Biochemist: Which surface does this minibinder cover on its target, a leucine-rich repeat protein from Alistipes?

The target sequence is MNPFIRKIGFGVLLATLFLPLHSCGLGEDSRDEDNRYVYLRFADPAFEAYCLEHWDLNGDGRISRYEAQRVWDMDCSSLGVKTLAGIEEFTALRKLDCSGNEIVALDVRKCIFMEQLNCSGNALISLDIKGLRFLNRLDCSNNDLTYINLATNAALENLWCGGNRFASLDISHCATDMIRVDTVPNESLSVLYKRAGQRILNLNVDGGTKVEDL

The starting binder is MSLLEELFGDAFDDDTLAAMADNLDDAGISDDELSDLYSDAYAAGGRSERAFIRFLKRFIFAFVRSRAESGSDRVSDDEMQDIIDDYRRSR

Modelled complex:
Amino acid sequence: MNPFIRKIGFGVLLATLFLPLHSCGLGEDSRDEDNRYVYLRFADPAFEAYCLEHWDLNGDGRISRYEAQRVWDMDCSSLGVKTLAGIEEFTALRKLDCSGNEIVALDVRKCIFMEQLNCSGNALISLDIKGLRFLNRLDCSNNDLTYINLATNAALENLWCGGNRFASLDISHCATDMIRVDTVPNESLSVLYKRAGQRILNLNVDGGTKVEDL
Amino acid sequence: MSLLEELFGDAFDDDTLAAMADNLDDAGISDDELSDLYSDAYAAGGRSERAFIRFLKRFIFAFVRSRAESGSDRVSDDEMQDIIDDYRRSR
Repeated sequence: MNPFIRKIGFGVLLATLFLPLHSCGLGEDSRDEDNRYVYLRFADPAFEAYCLEHWDLNGDGRISRYEAQRVWDMDCSSLGVKTLAGIEEFTALRKLDCSGNEIVALDVRKCIFMEQLNCSGNALISLDIKGLRFLNRLDCSNNDLTYINLATNAALENLWCGGNRFASLDISHCATDMIRVDTVPNESLSVLYKRAGQRILNLNVDGGTKVEDL
Repeated sequence: MSLLEELFGDAFDDDTLAAMADNLDDAGISDDELSDLYSDAYAAGGRSERAFIRFLKRFIFAFVRSRAESGSDRVSDDEMQDIIDDYRRSR
């Protein structure tokens, strides 16, 4: 049994009981060749239909992992999507717009090259962006978030997180020079933590929000 | 713990991280030097911070694509040098 490596470019390879179709002259283990025959599973029919319309390149009614890994930009906004399960296979994504849907939880940790995420206008109670070291723009506004962990998002320069339920928010691990931090409205937000020396060009907080250095 | 393990240990296994580190070391950037570059860039902020982030992004992406397209754990010498030269010009 050949386990598929679980990290970027890794995972549990669902067993092939037969010869690989994908030897190349440079080596036997080209991941592109293996991934042509590993197919995505989707939990949400609207998201599946969207992906098939856009990236079923060979027209076989399925999305291979090879096809998914060639998607750099995705706009699945306003499609009535309730879950993006399957998104974890789009490991080369740089930009995702899933705004205006009905998503309750979003985990994009496998999309480590992500630079821009717009998940605004959903029903998120959970957003997991841990390890997205290249994420520079996040719009998570108009959701139901009470907490977001930004400790690993050191490149983040633009943040819109208004229309949530934060009591506190910690941006101290984000970029040293931030272009925009907009937390409005967040009536429950009593404190925004930043670090000493962090500069924020455009800061918008509710009148009751204190901004404190850590 | 190396910087690569600290930043990407959840995304890559130890053998992959070691291969990445070997690529950088062969190009003249040891684990300690990479950590120092990161610390200096983060302390400076602005252009310096963005330049280091871009360097790291370009390197990791090139490594992952090399594995996907050819099964190789090696970014070509020409591409590696281009990535490093771009970083040195921009920081």

Structural biologist: Mostly loops, where the target's Ile112, Phe113, Phe134, Ala154 and Ala155 form a hydrophobic strip bordered by charged residues. No binder here has been made or assayed; all structures and binding effects are predictions.

Biochemist: With that binder as the template, does Phe61Arg/Ser76Pro outperform it?

Structural biologist: No, predicted performance is on par. Like the phenylalanine, Arg61 rests against target Phe113. It adds a hydrogen bond to the target's Ala92 backbone and a salt bridge to Glu115, but approaches the like-charged Arg94, perhaps cancelling the gain. Position 76 makes no lasting contact either way.

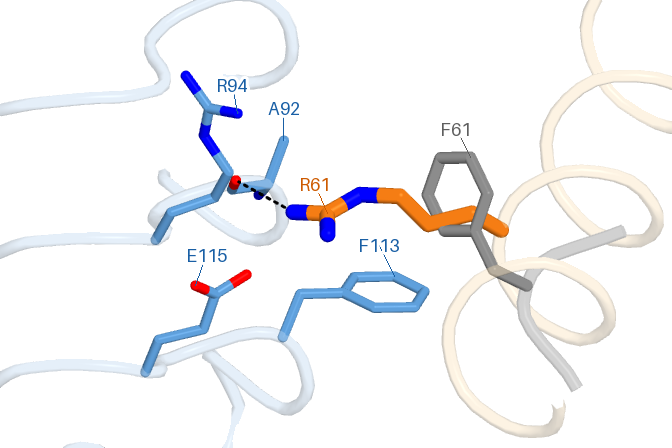
Phe61Arg near target Ala92, Arg94, Phe113 and Glu115, with the old side chain gray, the new orange and target residues blue. Here and below, any dashes link polar atoms that lie close in one sampled model; the description keeps to bonds found in a majority of the models.

Biochemist: Would Lys57Glu compromise the binder's hold?

Structural biologist: Yes, severely, by prediction; no reliable binding arrangement emerges. Lys57 lies against target Phe134 and pairs with Glu115. In this template, reversing its charge plausibly turns attraction into repulsion.

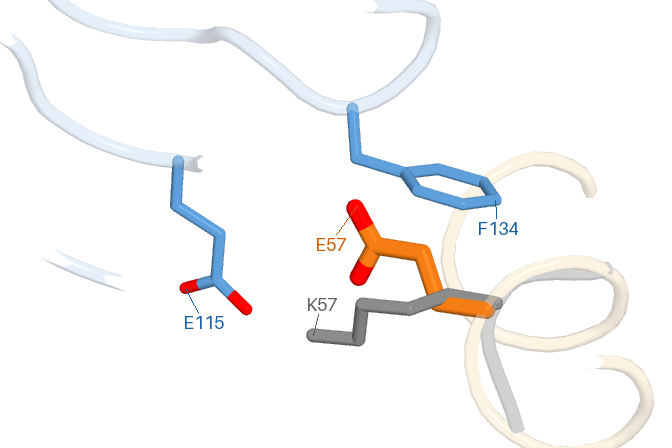
Lys57Glu, overlaid on the template's pose, beside target Glu115 and Phe134.

Biochemist: Ala68Phe/Glu69Asp: good idea or bad for binding?

Structural biologist: Bad; predicted binding drops. Ala68's backbone hydrogen-bonds to target Ser30, Arg31 and Asp32. Phe68 instead meets target Tyr66, Gln69 and Arg70, while Asp69 trades a nearby like charge, Asp32, for a salt bridge to Arg70. These contacts apparently don't repay the lost hydrogen bonds.

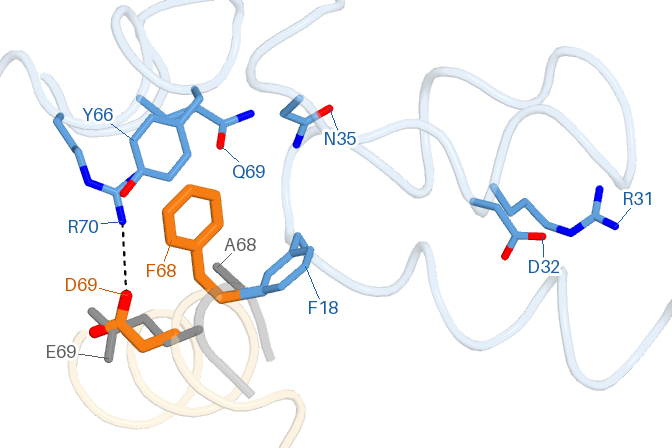
Ala68Phe/Glu69Asp near target Arg31, Asp32, Tyr66, Gln69 and Arg70.

Biochemist: Is it correct that Leu7Ile beats the template?

Structural biologist: No, it is predicted to fall far short, with no dependable placement. Leu7 nestles against target Arg133 and hydrogen-bonds to it through the backbone. Isoleucine branches closer to the backbone, which may suit this helical position poorly.

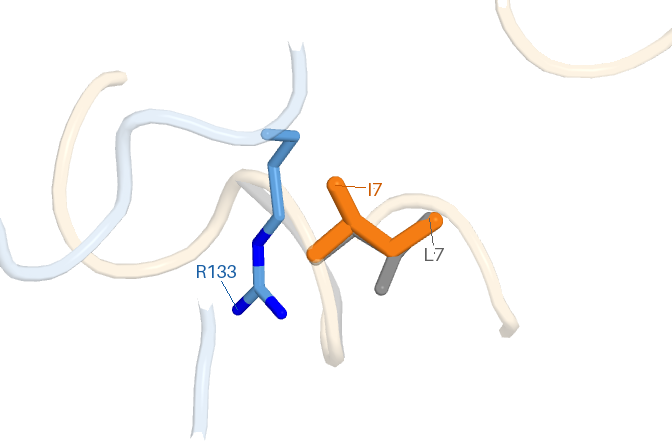
Leu7Ile, overlaid on the template's pose, beside target Arg133.

Biochemist: Is Leu56Thr/Glu69Trp likely to loosen the grip?

Structural biologist: Yes, greatly; the model cannot dock it convincingly. Threonine offers less hydrophobic surface where Leu56 covers target Phe134. Tryptophan removes a like charge near target Asp32 but adds bulk. Either could be responsible.

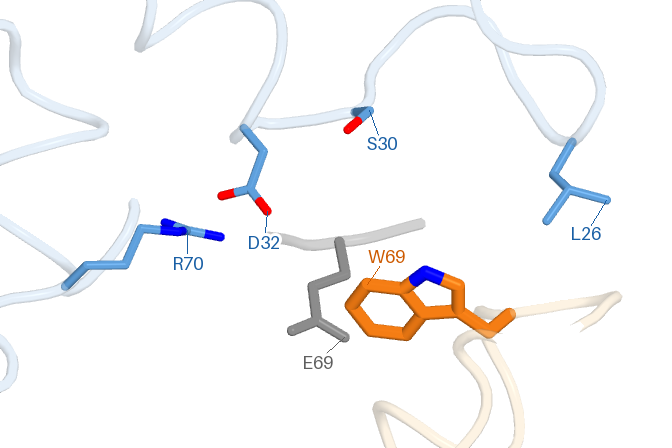
Glu69Trp, overlaid on the template's pose, near target Ser30, Asp32 and Arg70.

Biochemist: Is Ala11Gln/Ala68Trp a good move or a bad one?

Structural biologist: Bad; computed affinity falls. Gln11 retains alanine's contact with target Ile112, but Trp68 exchanges the backbone hydrogen bonds for contact with target Gln69. Bulk at 68 again looks suspect, though it never changes alone.

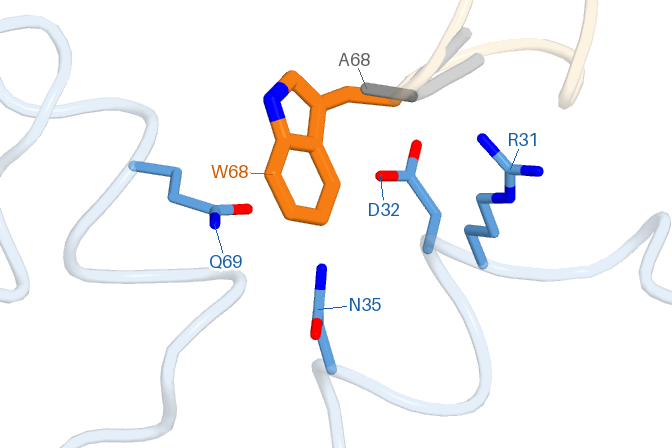
Ala68Trp near target Arg31, Asp32, Asn35 and Gln69.

Biochemist: Can we say Tyr38Ile/Arg67Phe outperforms the template?

Structural biologist: No, it is predicted to do far worse, without a trustworthy complex. Tyr38 only grazes target Ala154, and Arg67 sits near the like-charged target Arg31, so the old contacts don't explain the loss.

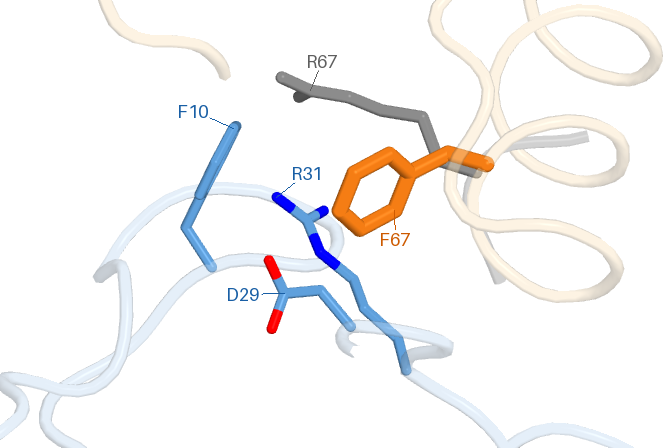
Arg67Phe, overlaid on the template's pose, near target Phe10, Asp29 and Arg31.

Biochemist: Would Phe12Asp/Val64Thr weaken the hold?

Structural biologist: Yes, drastically, in the prediction, which finds no credible fit. Phe12 covers target Ile112 and Val64 covers target Phe113. Both replacements put polar groups against hydrophobic ones, a likely penalty.

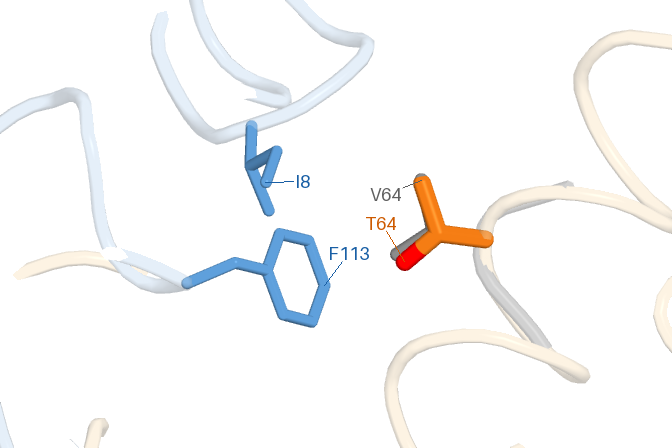
Val64Thr, overlaid on the template's pose, near target Ile8 and Phe113.

Biochemist: What about Phe12Ile for binding, good or bad?

Structural biologist: Bad; predicted binding drops sharply. Ile12 still touches target Ile112, but the binder repositions. Despite some new contacts, its Phe8 leaves target Arg133 and its Val64 leaves target Phe113. Hydrophobicity alone seems insufficient; the ring's shape may help seat the binder.

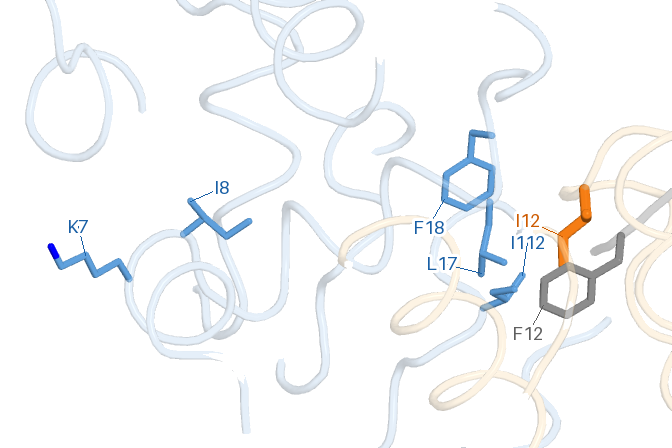
Phe12Ile near target Lys7, Ile8, Leu17, Phe18 and Ile112.

Biochemist: Is it fair to say Lys57Glu/Phe61Arg surpasses the template?

Structural biologist: Yes, it is predicted to bind better and becomes the template. Glu57 gives up lysine's bridge to target Glu115, which stays close, but pairs with target Arg94 and touches Phe113 and Phe134. Arg61 lies along target Arg94 and Phe113. Neither mutation helped earlier without the other, so I infer that they cooperate, perhaps with Arg61 offsetting the neighboring negative charges and Glu57 the positive ones.

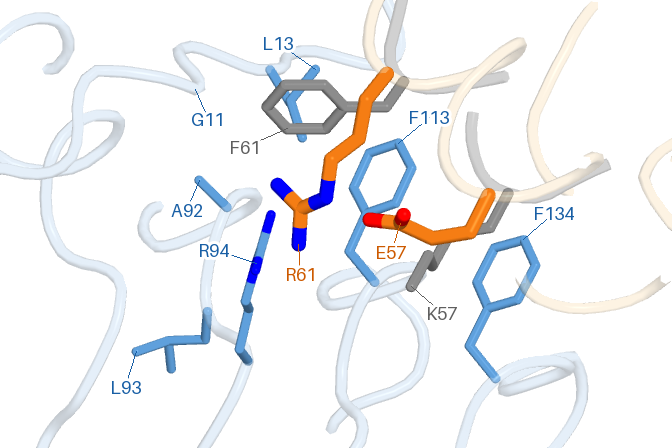
Lys57Glu/Phe61Arg near target Ala92, Arg94, Phe113 and Phe134.

Biochemist: Would Arg61Trp/Arg67Val compromise that template's hold?

Structural biologist: Yes, badly, the model suggests, and its placement becomes uncertain. Tryptophan replaces the arginine lying against target Arg94 and Phe113, possibly crowding the site or leaving Glu57 uncompensated. Arg67, whose backbone bonds to target Arg31 here, changes too, so the cause is unresolved.

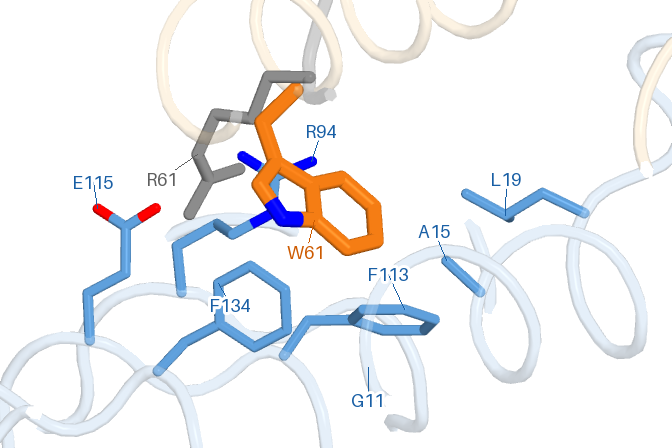
Arg61Trp near target Arg94, Phe113, Glu115 and Phe134.

Biochemist: Gly46Pro/Ser70Val: helpful or harmful?

Structural biologist: Harmful; expected affinity plunges. Gly46's backbone hydrogen-bonds to target Asp177, whereas Pro46 merely presses against Thr176 and Asp177. Binder Tyr42 also loses its hydrogen bonds to target His173, Cys174 and Thr176. Proline, rigid and lacking an amide hydrogen, is the likelier cause, since Val70 forfeits only a glancing contact with target Arg31.

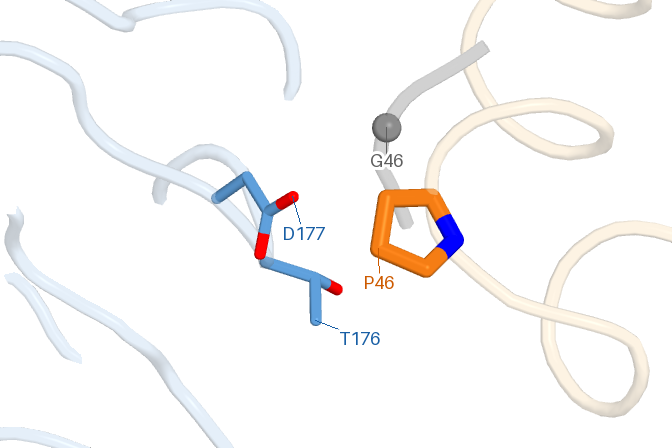
Gly46Pro beside target Thr176 and Asp177.

Biochemist: Does Glu49Phe outperform the template?

Structural biologist: Yes, predicted binding improves, and this mutant becomes the template. Glu49 touches target Ala175 and hydrogen-bonds to the Thr176 backbone. Phe49 instead covers target Ala154 and Ala155. Their small side chains leave room for a ring, and burying them probably outweighs the lost bond.

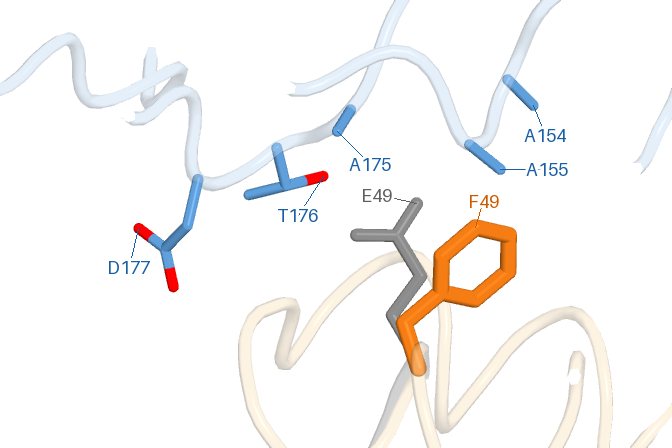
Glu49Phe near target Ala154, Ala155, Ala175, Thr176 and Asp177.

Biochemist: Would Leu7Val undermine the grip?

Structural biologist: Yes, the modelled loss is large. Val7 still touches target Arg133, but the backbone hydrogen bond disappears as the binder moves. Valine shares isoleucine's early branching, which may be the common problem.

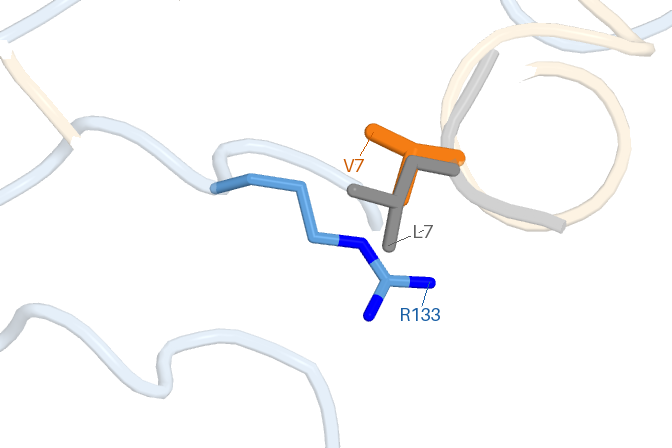
Leu7Val beside target Arg133, with the old binder overlaid on the new pose.

Biochemist: Leu7Phe/Arg61Gln: good or bad for affinity?

Structural biologist: Neither; predicted binding holds steady, so the template stays. Phe7 touches target Arg133 without the backbone bond, so losing that bond probably doesn't explain valine's result. Gln61 keeps target Phe113 and gives up Trp72 and Ala92, but also escapes Arg94's like charge. Glu57 therefore seems not to need a positive neighbor strictly, although the two mutations could mask each other.

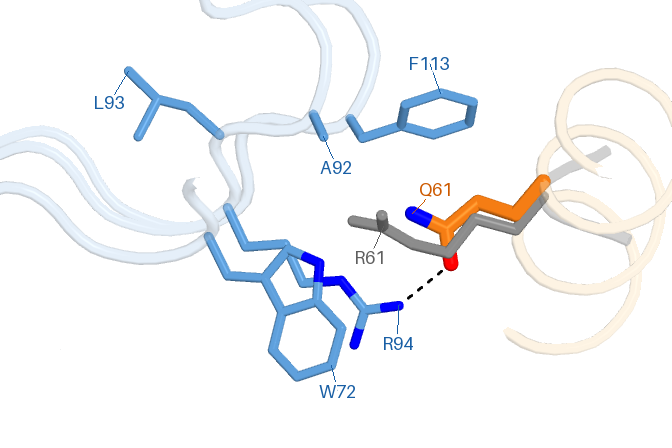
Arg61Gln near target Trp72, Ala92, Arg94 and Phe113.

Biochemist: Is it correct that Leu56Phe does better than the template?

Structural biologist: No, they are level in the prediction, and the template is kept. Both side chains lie against target Phe134. The binder adjusts, bringing its Glu57 against target Glu115, but the larger ring offers no evident advantage.

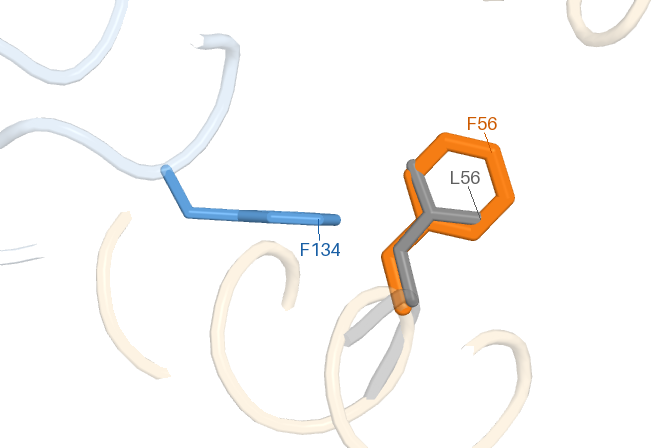
Leu56Phe beside target Phe134.

Biochemist: Which design comes out best overall?

Structural biologist: Glu49Phe/Lys57Glu/Phe61Arg, with a confidently modelled interface and far better predicted binding than the start.

Its sequence is MSLLEELFGDAFDDDTLAAMADNLDDAGISDDELSDLYSDAYAAGGRSFRAFIRFLERFIRAFVRSRAESGSDRVSDDEMQDIIDDYRRSR

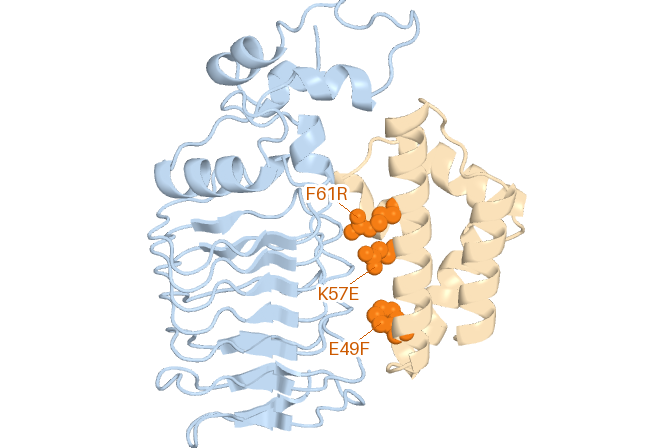
The final complex, with the target pale blue, the binder pale orange and side chains that differ from the start as orange spheres.

Biochemist: So what does this target want from a binder?

Structural biologist: The predictions favor hydrophobic cover along the strip: binder Phe12 on Ile112, Ile60 on Phe113, Phe8, Ile53 and leucine or phenylalanine at 56 on Phe134, and Phe49 over Ala154 and Ala155. Around it, binder Leu7 meets target Arg133, Asp10 and Arg50 pair with target Lys130 and Glu157, and Tyr42 and Gly46 supply hydrogen bonds.

They favor choosing binder positions 57 and 61 together, with glutamate accompanied by arginine or possibly glutamine. They disfavor isoleucine or valine at 7, isoleucine at 12, and glutamate at 57 beside Phe61. On weaker evidence from double mutants, they also disfavor proline at 46, large rings at 68, hydrophobic replacements for Arg67, and polar residues at 12, 56 or 64.